Researcher: The target is a bacterial MazF family transcriptional regulator.

Target sequence: MSYSKYDIILVRYPFSDLSSSKVRPAIVINASHSSMDYFIVPLSSRTQNLLAGEFILKDWQSGGLNVESSVKRGIFTIESTLIIKKIGVLTSEDINTLEQSLKQWLGWQE

Starting antibody Fv, numbered sequentially along each chain: VH: QVQLQESGPGLVKPSETLSLTCTVSGFSINDYLWHWVRQAPGKGLEWLGVILSSGRAYYNTPFTSRLTISVDTSKNQFSLKLSSVTAADTAVYYCARENTDYFDHWGQGTLVTVSS VL: EIVLTQSPDFQSVTPKEKVTITCRASQSVYDFFHWYQQKPDQSPKLLIKHASELNSGIPSRFSGSGSGTDFTLTINSLEAEDAATYYCQQMYELPSTFGQGTKLEIK

Predicted complex (target, then binder):
Amino acid sequence: MSYSKYDIILVRYPFSDLSSSKVRPAIVINASHSSMDYFIVPLSSRTQNLLAGEFILKDWQSGGLNVESSVKRGIFTIESTLIIKKIGVLTSEDINTLEQSLKQWLGWQE
Amino acid sequence: QVQLQESGPGLVKPSETLSLTCTVSGFSINDYLWHWVRQAPGKGLEWLGVILSSGRAYYNTPFTSRLTISVDTSKNQFSLKLSSVTAADTAVYYCARENTDYFDHWGQGTLVTVSS
Amino acid sequence: EIVLTQSPDFQSVTPKEKVTITCRASQSVYDFFHWYQQKPDQSPKLLIKHASELNSGIPSRFSGSGSGTDFTLTINSLEAEDAATYYCQQMYELPSTFGQGTKLEIK
């Protein structure tokens, strides 16, 4: 199964710097390519004490999430075998906000 | 048809290392996640750990100091080593394939007895 | 670690009766929850995935329900070949855990 940029997915083994492994939602941020790996940004139900560039999704329900969710700072690589399924797609408004956050985190000027 | 087959010695002496190999046929080991599960006689199922084709492994907490799971992609095999075994490690050992988040294929199991 | 507690541990049952087995998780596992059947001297076999989805080739007399913390396996008309031990499993978080098992025997 291939996934597209800005899909909202469920992953089993998020991020090498986390001590535990559980099913978590995330956003795909790279275009499809021949590599088995995806770049993702994590989602969390923790919506307080947001770091710079983190934000609460405006349309989390239409993205297939069952609770209010925030976009967490970080870009991670994950093997495609750890992706369970697609649950939704970001709306245009949340995509625009995420792109601003990515530019901030990566230090890119537009 | 996917088949998993456990192999290794059925008898291991206390304090030695239990070593098992799971040979996978019908699918590439690179496309799935691979688990070890054991079952002591008359007891329930106990999850031991999982390995990714990359060689990254996660172990159940009681086993983190004694258990090593490894993969050999060229042989389409993954393996288990459990050091410093005692009679409590006597069990049937199963390998299993994870499809997304459930175990859809299991090996036949191999009994390993830890005895003097 | 998420603890799964099955009930009952053991049940002796008459053919054609309805059998209900429950499994309770110590915290929500959503629907990352599965049932396995293990017949004597055999490997476990996937019965129901995602709490309620019958695996391919499994008879329709088996069904599953629940989400979150409370799950139920039902056999609507027990047959002799259903004498086995049944295990629930969560795959929401590692370490993965199984219930202690429920053994069904035929009277």
């Amino acid at each position: 199964m291939s996934y597209s940029k800005y899909d909202i997915i469920l992953v089993r083994y998020p991020f090498s710097d986390l001590s535990s492994s559980k099913v978590r939602p995330a956003i795909v941020i790279n275009a499809s390519h021949s590599s088995m790996d995806y770049f993702i940004v994590p989602l969390s139900s923790r919506t307080q004490n947001l770091l710079a560039g983190e934000f609460i999704l405006k349309d989390w329900q239409s993205g297939g999430l069952n609770v209010e969710s925030s976009v967490k700072r970080g870009i991670f690589t994950i093997e495609s075998t750890l992706i369970i399924k697609k649950i939704g797609v970001l709306t245009s408004e949340d995509i625009n906000t995420l792109e601003q956050s990515l530019k901030q985190w990566l230090g890119w000027q537009e | 048809q996917v088949q998993l087959q456990e192999s290794g010695p059925g008898l291991v002496k206390p304090s030695e290392t239990l070593s098992l190999t799971c040979t996978v046929s019908g699918f590439s080991i690179n496309d799935y996640l691979w688990h070890w599960v054991r079952q002591a006689p008359g007891k329930g199922l106990e999850w031991l750990g999982v390995i990714l084709s990359s060689g990254r492994a996660y172990y159940n907490t009681p086993f983190t100091s004694r258990l090593t799971i490894s993969v050999d992609t060229s042989k389409n095999q993954f393996s288990l080593k459990l050091s410093s075994v005692t009679a409590a490690d006597t069990a049937v050992y199963y390998c299993a394939r994870e499809n997304t988040d459930y175990f859809d294929h299991w090996g036949q199991g191999t009994l390993v007895t830890v005895s003097s | 670690e998420i603890v799964l507690t099955q009930s009952p541990d053991f049940q002796s049952v008459t053919p054609k009766e309805k059998v209900t087995i429950t499994c309770r998780a110590s915290q929500s596992v959503y629907d990352f929850f599965h049932w396995y059947q293990q017949k004597p001297d055999q490997s476990p076999k996937l019965l129901i995935k995602h709490a309620s989805e019958l695996n391919s080739g499994i008879p329709s007399r088996f069904s599953g329900s629940g989400s979150g913390t409370d799950f139920t396996l039902t056999i609507n008309s027990l047959e002799a070949e259903d004498a086995a031990t049944y295990y629930c499993q969560q795959m929401y978080e590692l370490p993965s855990t199984f219930g202690q098992g429920t053994k069904l025997e035929i009277k």

Modeller: Every effect described rests on a score for a predicted interface, so structures and outcomes alike are computed rather than measured.

Researcher: The first round is VH N30->T, in CDR-H1. What happens?

Modeller: It ranks about the same, so the start remains the baseline. Asparagine only grazes target T81, and threonine grazes target M36 and T81. VH D101 gains packing against target I84, with no evident benefit.

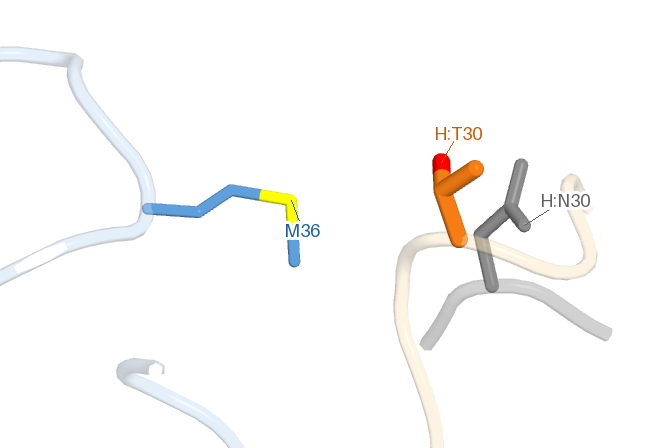
VH N30->T near target M36, with the old side chain gray, the new one orange and target residues blue. In every panel, a dashed line is a polar contact in that particular model; the text counts only contacts that most of the models share.

Researcher: What about VL L94->Y, in CDR-L3?

Modeller: It is predicted to bind better and becomes the baseline. Leucine packs against target Y13. Tyrosine instead lies against target R12 and S21 and hydrogen-bonds to R12, keeping the backbone bond to S21. VH Y58 also gains contact with target S19, S20 and S21, while VH L33 and VL M91 lose some packing. A flat ring plausibly suits the arginine's broad side chain.

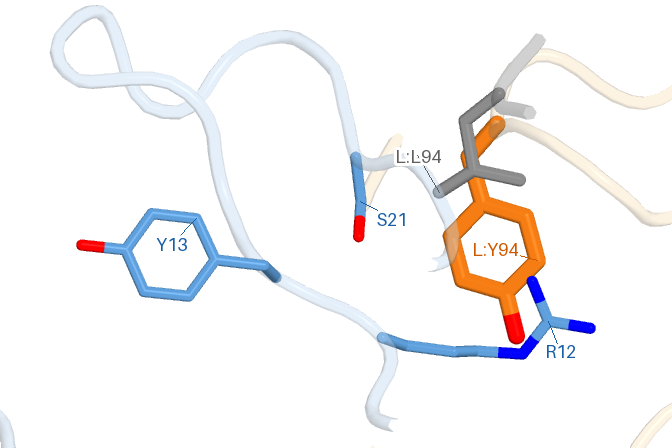
VL L94->Y with target R12, Y13 and S21.

Researcher: And VL M91->Q, in the same loop?

Modeller: It is a poorer predicted binder, so methionine stays. Both residues hydrogen-bond to target R12 through their backbone. VH Y58 loses its packing on target S19, but the contacts offer little explanation beyond that.

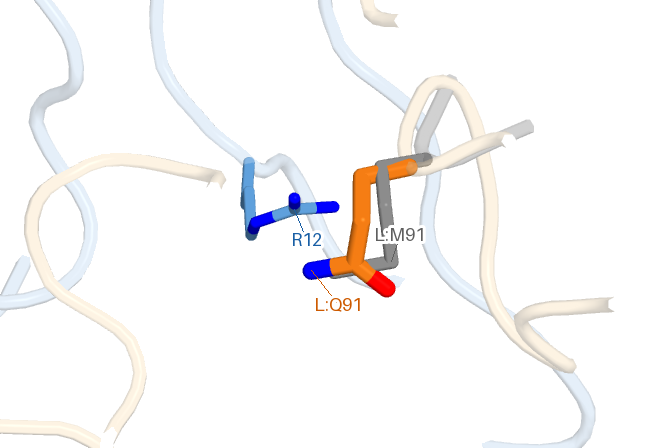
VL M91->Q with target R12.

Researcher: How does VL M91->A fare?

Modeller: It ranks far worse and is dropped. The antibody can no longer be placed reliably on the target, so the fate of the bond to target R12 is unknown. Perhaps alanine is too small to support the loop.

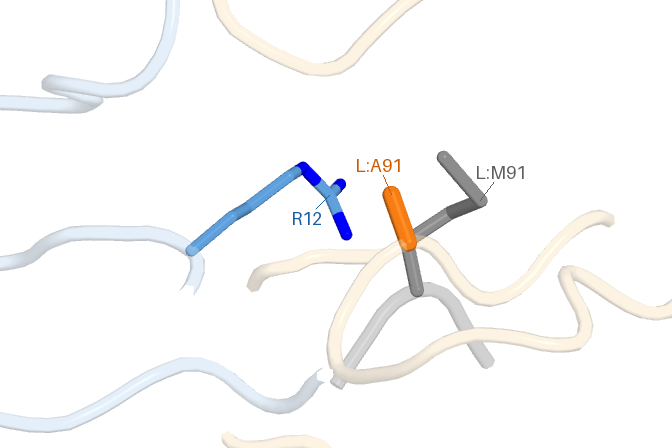
VL M91->A with target R12.

Researcher: And VL M91->L?

Modeller: Predicted binding is essentially unchanged, and the baseline stands. The backbone bond to target R12 persists, though VL F32 loses contact with target L10. Leucine's similar bulk seems enough to stand in for methionine.

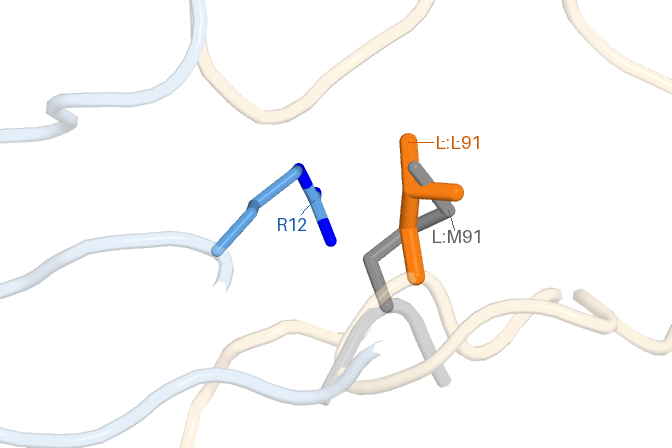
VL M91->L with target R12.

Researcher: What does VL P95->S, also in CDR-L3, do?

Modeller: It is predicted to impair binding severely, so proline stays. Proline only brushes target S20, yet with serine no dependable binding arrangement emerges. I infer that its rigid ring shapes the loop carrying VL Y94.

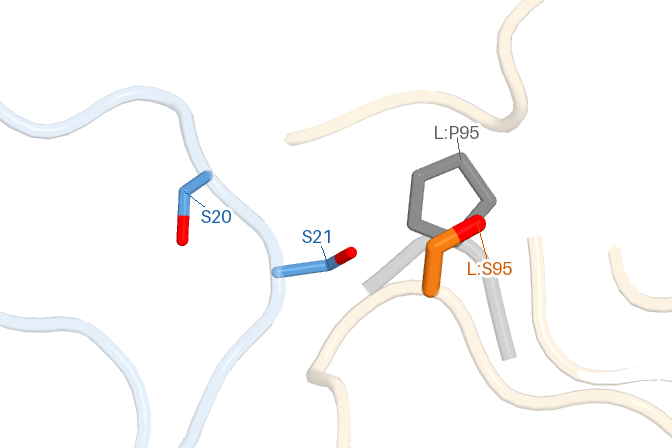
VL P95->S with target S20 and S21.

Researcher: This round moves to CDR-H2, with VH Y58->L.

Modeller: That is superior by the score and becomes the baseline. Tyrosine rests on target S19, S20 and S21, whereas leucine meets target F15 and S16. VH V50 and VH L52 now pack on that phenylalanine too, and VH R56 hydrogen-bonds to its backbone. This hydrophobic cluster appears to outweigh the lost contacts of VH D101 with target I84 and VL F32 with target L10.

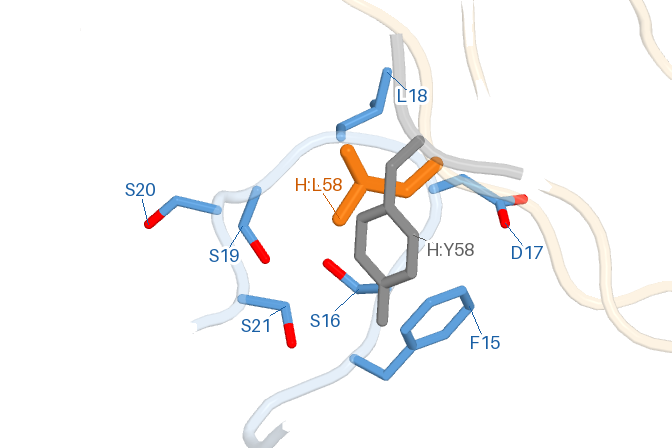
VH Y58->L with the target stretch from F15 to S21.

Researcher: What about VH L58->W?

Modeller: It ranks level with the baseline, so leucine is kept. Tryptophan spreads over target P14, S19, S20, S21 and L82 and hydrogen-bonds to the S20 backbone. The cluster around target F15 is lost, along with the bond to it from VH R56. The two sets of contacts seem to be of similar value.

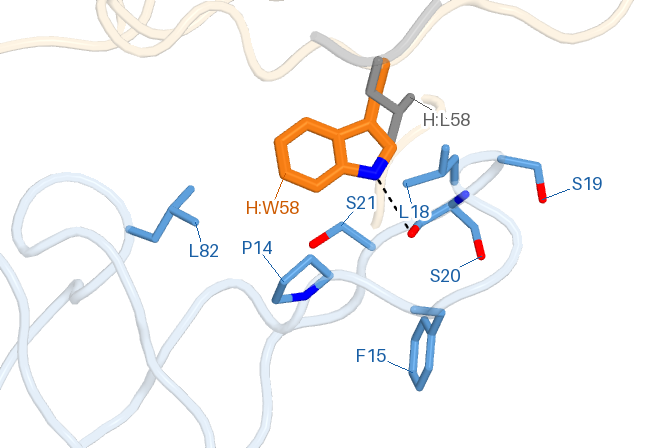
VH L58->W with target P14, F15, L18 to S21 and L82.

Researcher: And VH T100->P, in CDR-H3?

Modeller: This substitution is predicted to improve binding and is carried forward. Threonine packs against target I84. Proline hardly reaches it, but neighbouring VH D101 takes up that contact. Proline restricts the backbone, so the gain may come from the loop's shape.

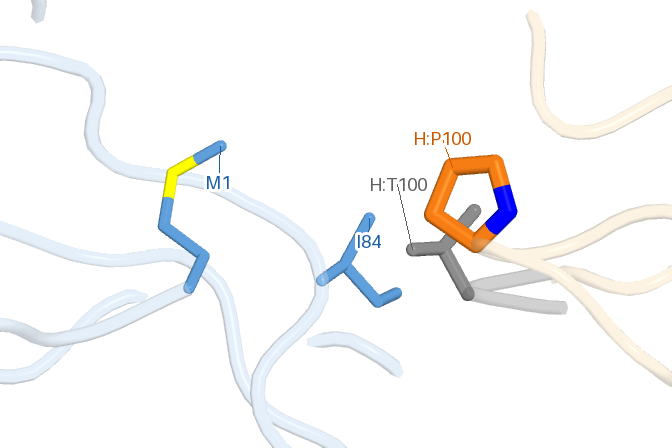
VH T100->P with target M1 and I84.

Researcher: Back in CDR-H2, how does VH L58->H compare?

Modeller: It is predicted to bind worse, and leucine stays. Histidine gives up the packing on target F15 and merely skims target L18. VH V50 and VH L52 also leave the phenylalanine, and VH R56 loses its hydrogen bond there. Smaller and more polar than tryptophan, histidine apparently offers nothing in exchange.

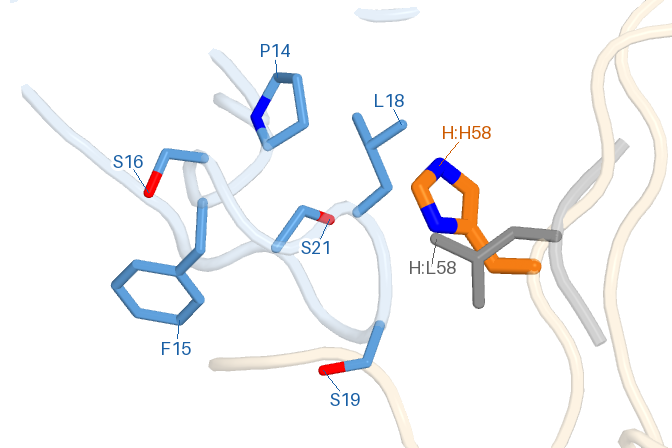
VH L58->H with target P14, F15, S16, L18, S19 and S21.

Researcher: What happens with VL Y92->L, in CDR-L3?

Modeller: It is a comparable predicted binder and is not adopted. Leucine loses tyrosine's packing on target V23 but keeps the backbone bond to it and the packing on target K22. The ring therefore looks dispensable here.

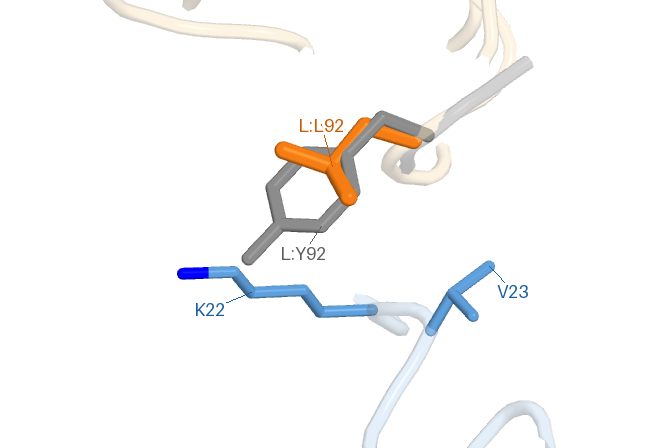
VL Y92->L with target K22 and V23.

Researcher: And VL Y94->F, which removes the hydroxyl?

Modeller: It ranks about the same, and the baseline keeps tyrosine. The hydrogen bond to target R12 disappears, while packing on target R12, F15 and S21 and the backbone bond to S21 remain. This suggests that tyrosine's advantage over leucine comes mainly from the aromatic ring.

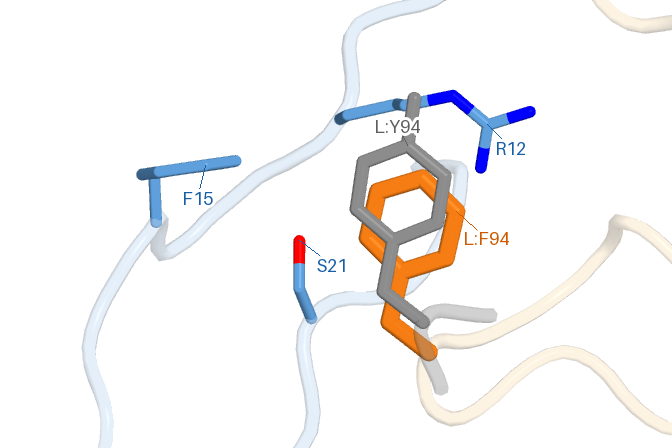
VL Y94->F with target R12, F15 and S21.

Researcher: What does VL M91->Y do?

Modeller: It is a far poorer predicted binder and is set aside. Tyrosine keeps the backbone bond to target R12 and adds packing there, while VH S53 and VH S54 gain hydrogen bonds to target E79. However, VH L33 comes off target L82, and VH V50 and VH L52 come off target F15. The bulky ring may shift how the antibody sits, at the cost of hydrophobic packing.

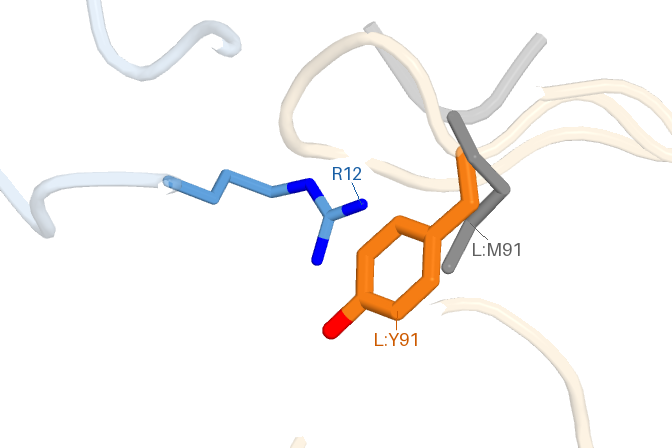
VL M91->Y with target R12.

Researcher: How about VH L52->H, in CDR-H2?

Modeller: It is inferior by the score, so leucine remains. Leucine packs against target F15, E79 and L82. Histidine keeps the first, hydrogen-bonds to the second and loses the third. The pose shifts, and target E79 loses its hydrogen bond from VH S54 and its salt bridge with VH R56. VH D31 and VH Y32 replace VH L33 against target T81, and VL D31 pairs with target K85, but these gains apparently fail to compensate.

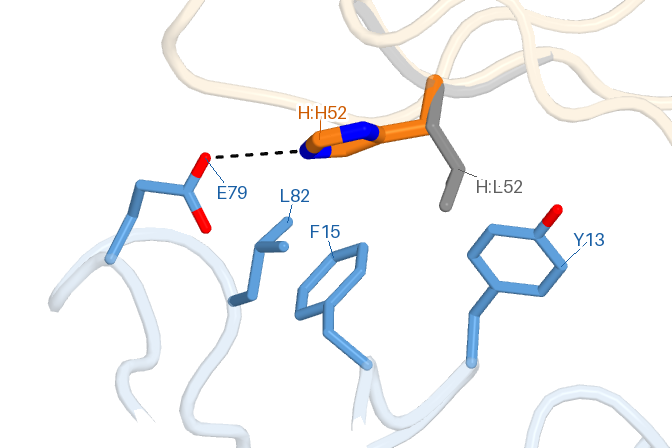
VH L52->H with target Y13, F15, E79 and L82, the old binder overlaid on the new pose.

Researcher: And VH Y32->S, in CDR-H1?

Modeller: Predicted binding holds steady, and the baseline is unchanged. Either residue only brushes target T81, which fits a peripheral position. A new contact between VH L58 and target D17 brings no clear gain.

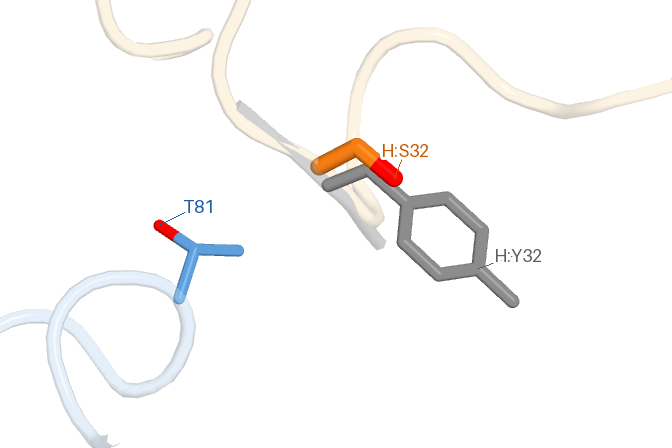
VH Y32->S with target T81.

Researcher: What about VH A57->L, in CDR-H2?

Modeller: It ranks worse, so alanine stays. Alanine lightly touches target F15, while leucine finds no consistent partner. VH V50 loses target F15 and VH R56 loses its salt bridge to target E79, although VH S53 gains bonds to that glutamate and VH L58 reaches target S19. The extra bulk may disturb the loop indirectly.

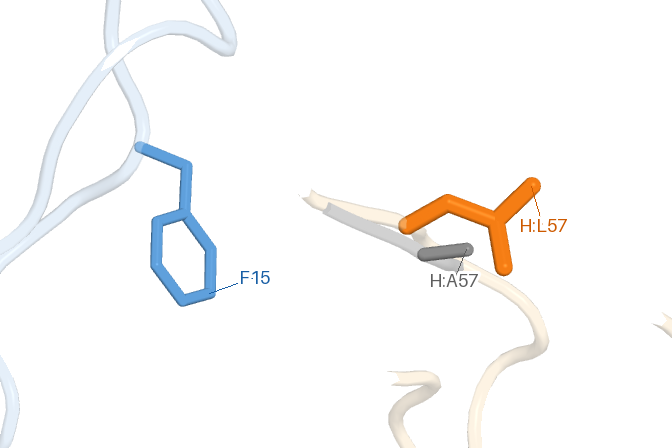
VH A57->L with target F15.

Researcher: How does VL M91->Q fare on the current baseline?

Modeller: This time it ranks about the same, and methionine is retained. The backbone bond to target R12 holds, while VH L52 loses packing on target E79. Glutamine's earlier penalty may depend on the surrounding design, though the contacts do not show why.

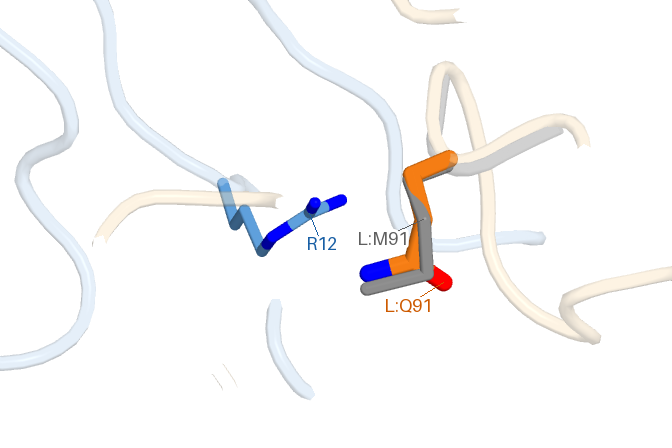
VL M91->Q with target R12.

Researcher: Which design ranks highest overall?

Modeller: The one carrying VL L94->Y, VH Y58->L and VH T100->P. It is predicted to bind far better than the start, and its interface is modelled with confidence.

Its sequence: VH: QVQLQESGPGLVKPSETLSLTCTVSGFSINDYLWHWVRQAPGKGLEWLGVILSSGRALYNTPFTSRLTISVDTSKNQFSLKLSSVTAADTAVYYCARENPDYFDHWGQGTLVTVSS VL: EIVLTQSPDFQSVTPKEKVTITCRASQSVYDFFHWYQQKPDQSPKLLIKHASELNSGIPSRFSGSGSGTDFTLTINSLEAEDAATYYCQQMYEYPSTFGQGTKLEIK

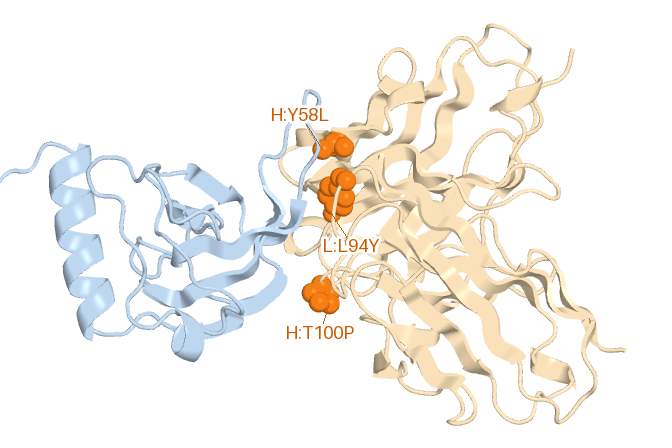
The whole final complex, with the target pale blue, the binder pale orange and side chains that differ from the start as orange spheres.

Researcher: So what does this target want from a binder?

Modeller: On the VL side, the predictions favor an aromatic ring at VL 94, tyrosine or phenylalanine, against target R12, F15 and S21. Backbone hydrogen bonds from VL 91, 92 and 94 hold target R12, V23 and S21 respectively, and VH E98 adds a salt bridge to the arginine. The VL loop does best with proline at 95 and a medium-sized residue such as methionine or leucine at 91.

On the VH side, they favor hydrophobic residues at VH 50, 52 and 58 around target F15, with tryptophan at VH 58 an alternative that packs differently. The top design also has VH S54 and VH R56 engaging target E79, VH L33 covering target T81 and L82, and proline at VH 100 beside the contact between VH D101 and target I84.

VH 30, VH 32 and VL 92 tolerate the substitutions tried. The predictions argue against alanine or tyrosine at VL 91, serine at VL 95, histidine at VH 52 or 58, and leucine at VH 57, even where these bring extra hydrogen bonds.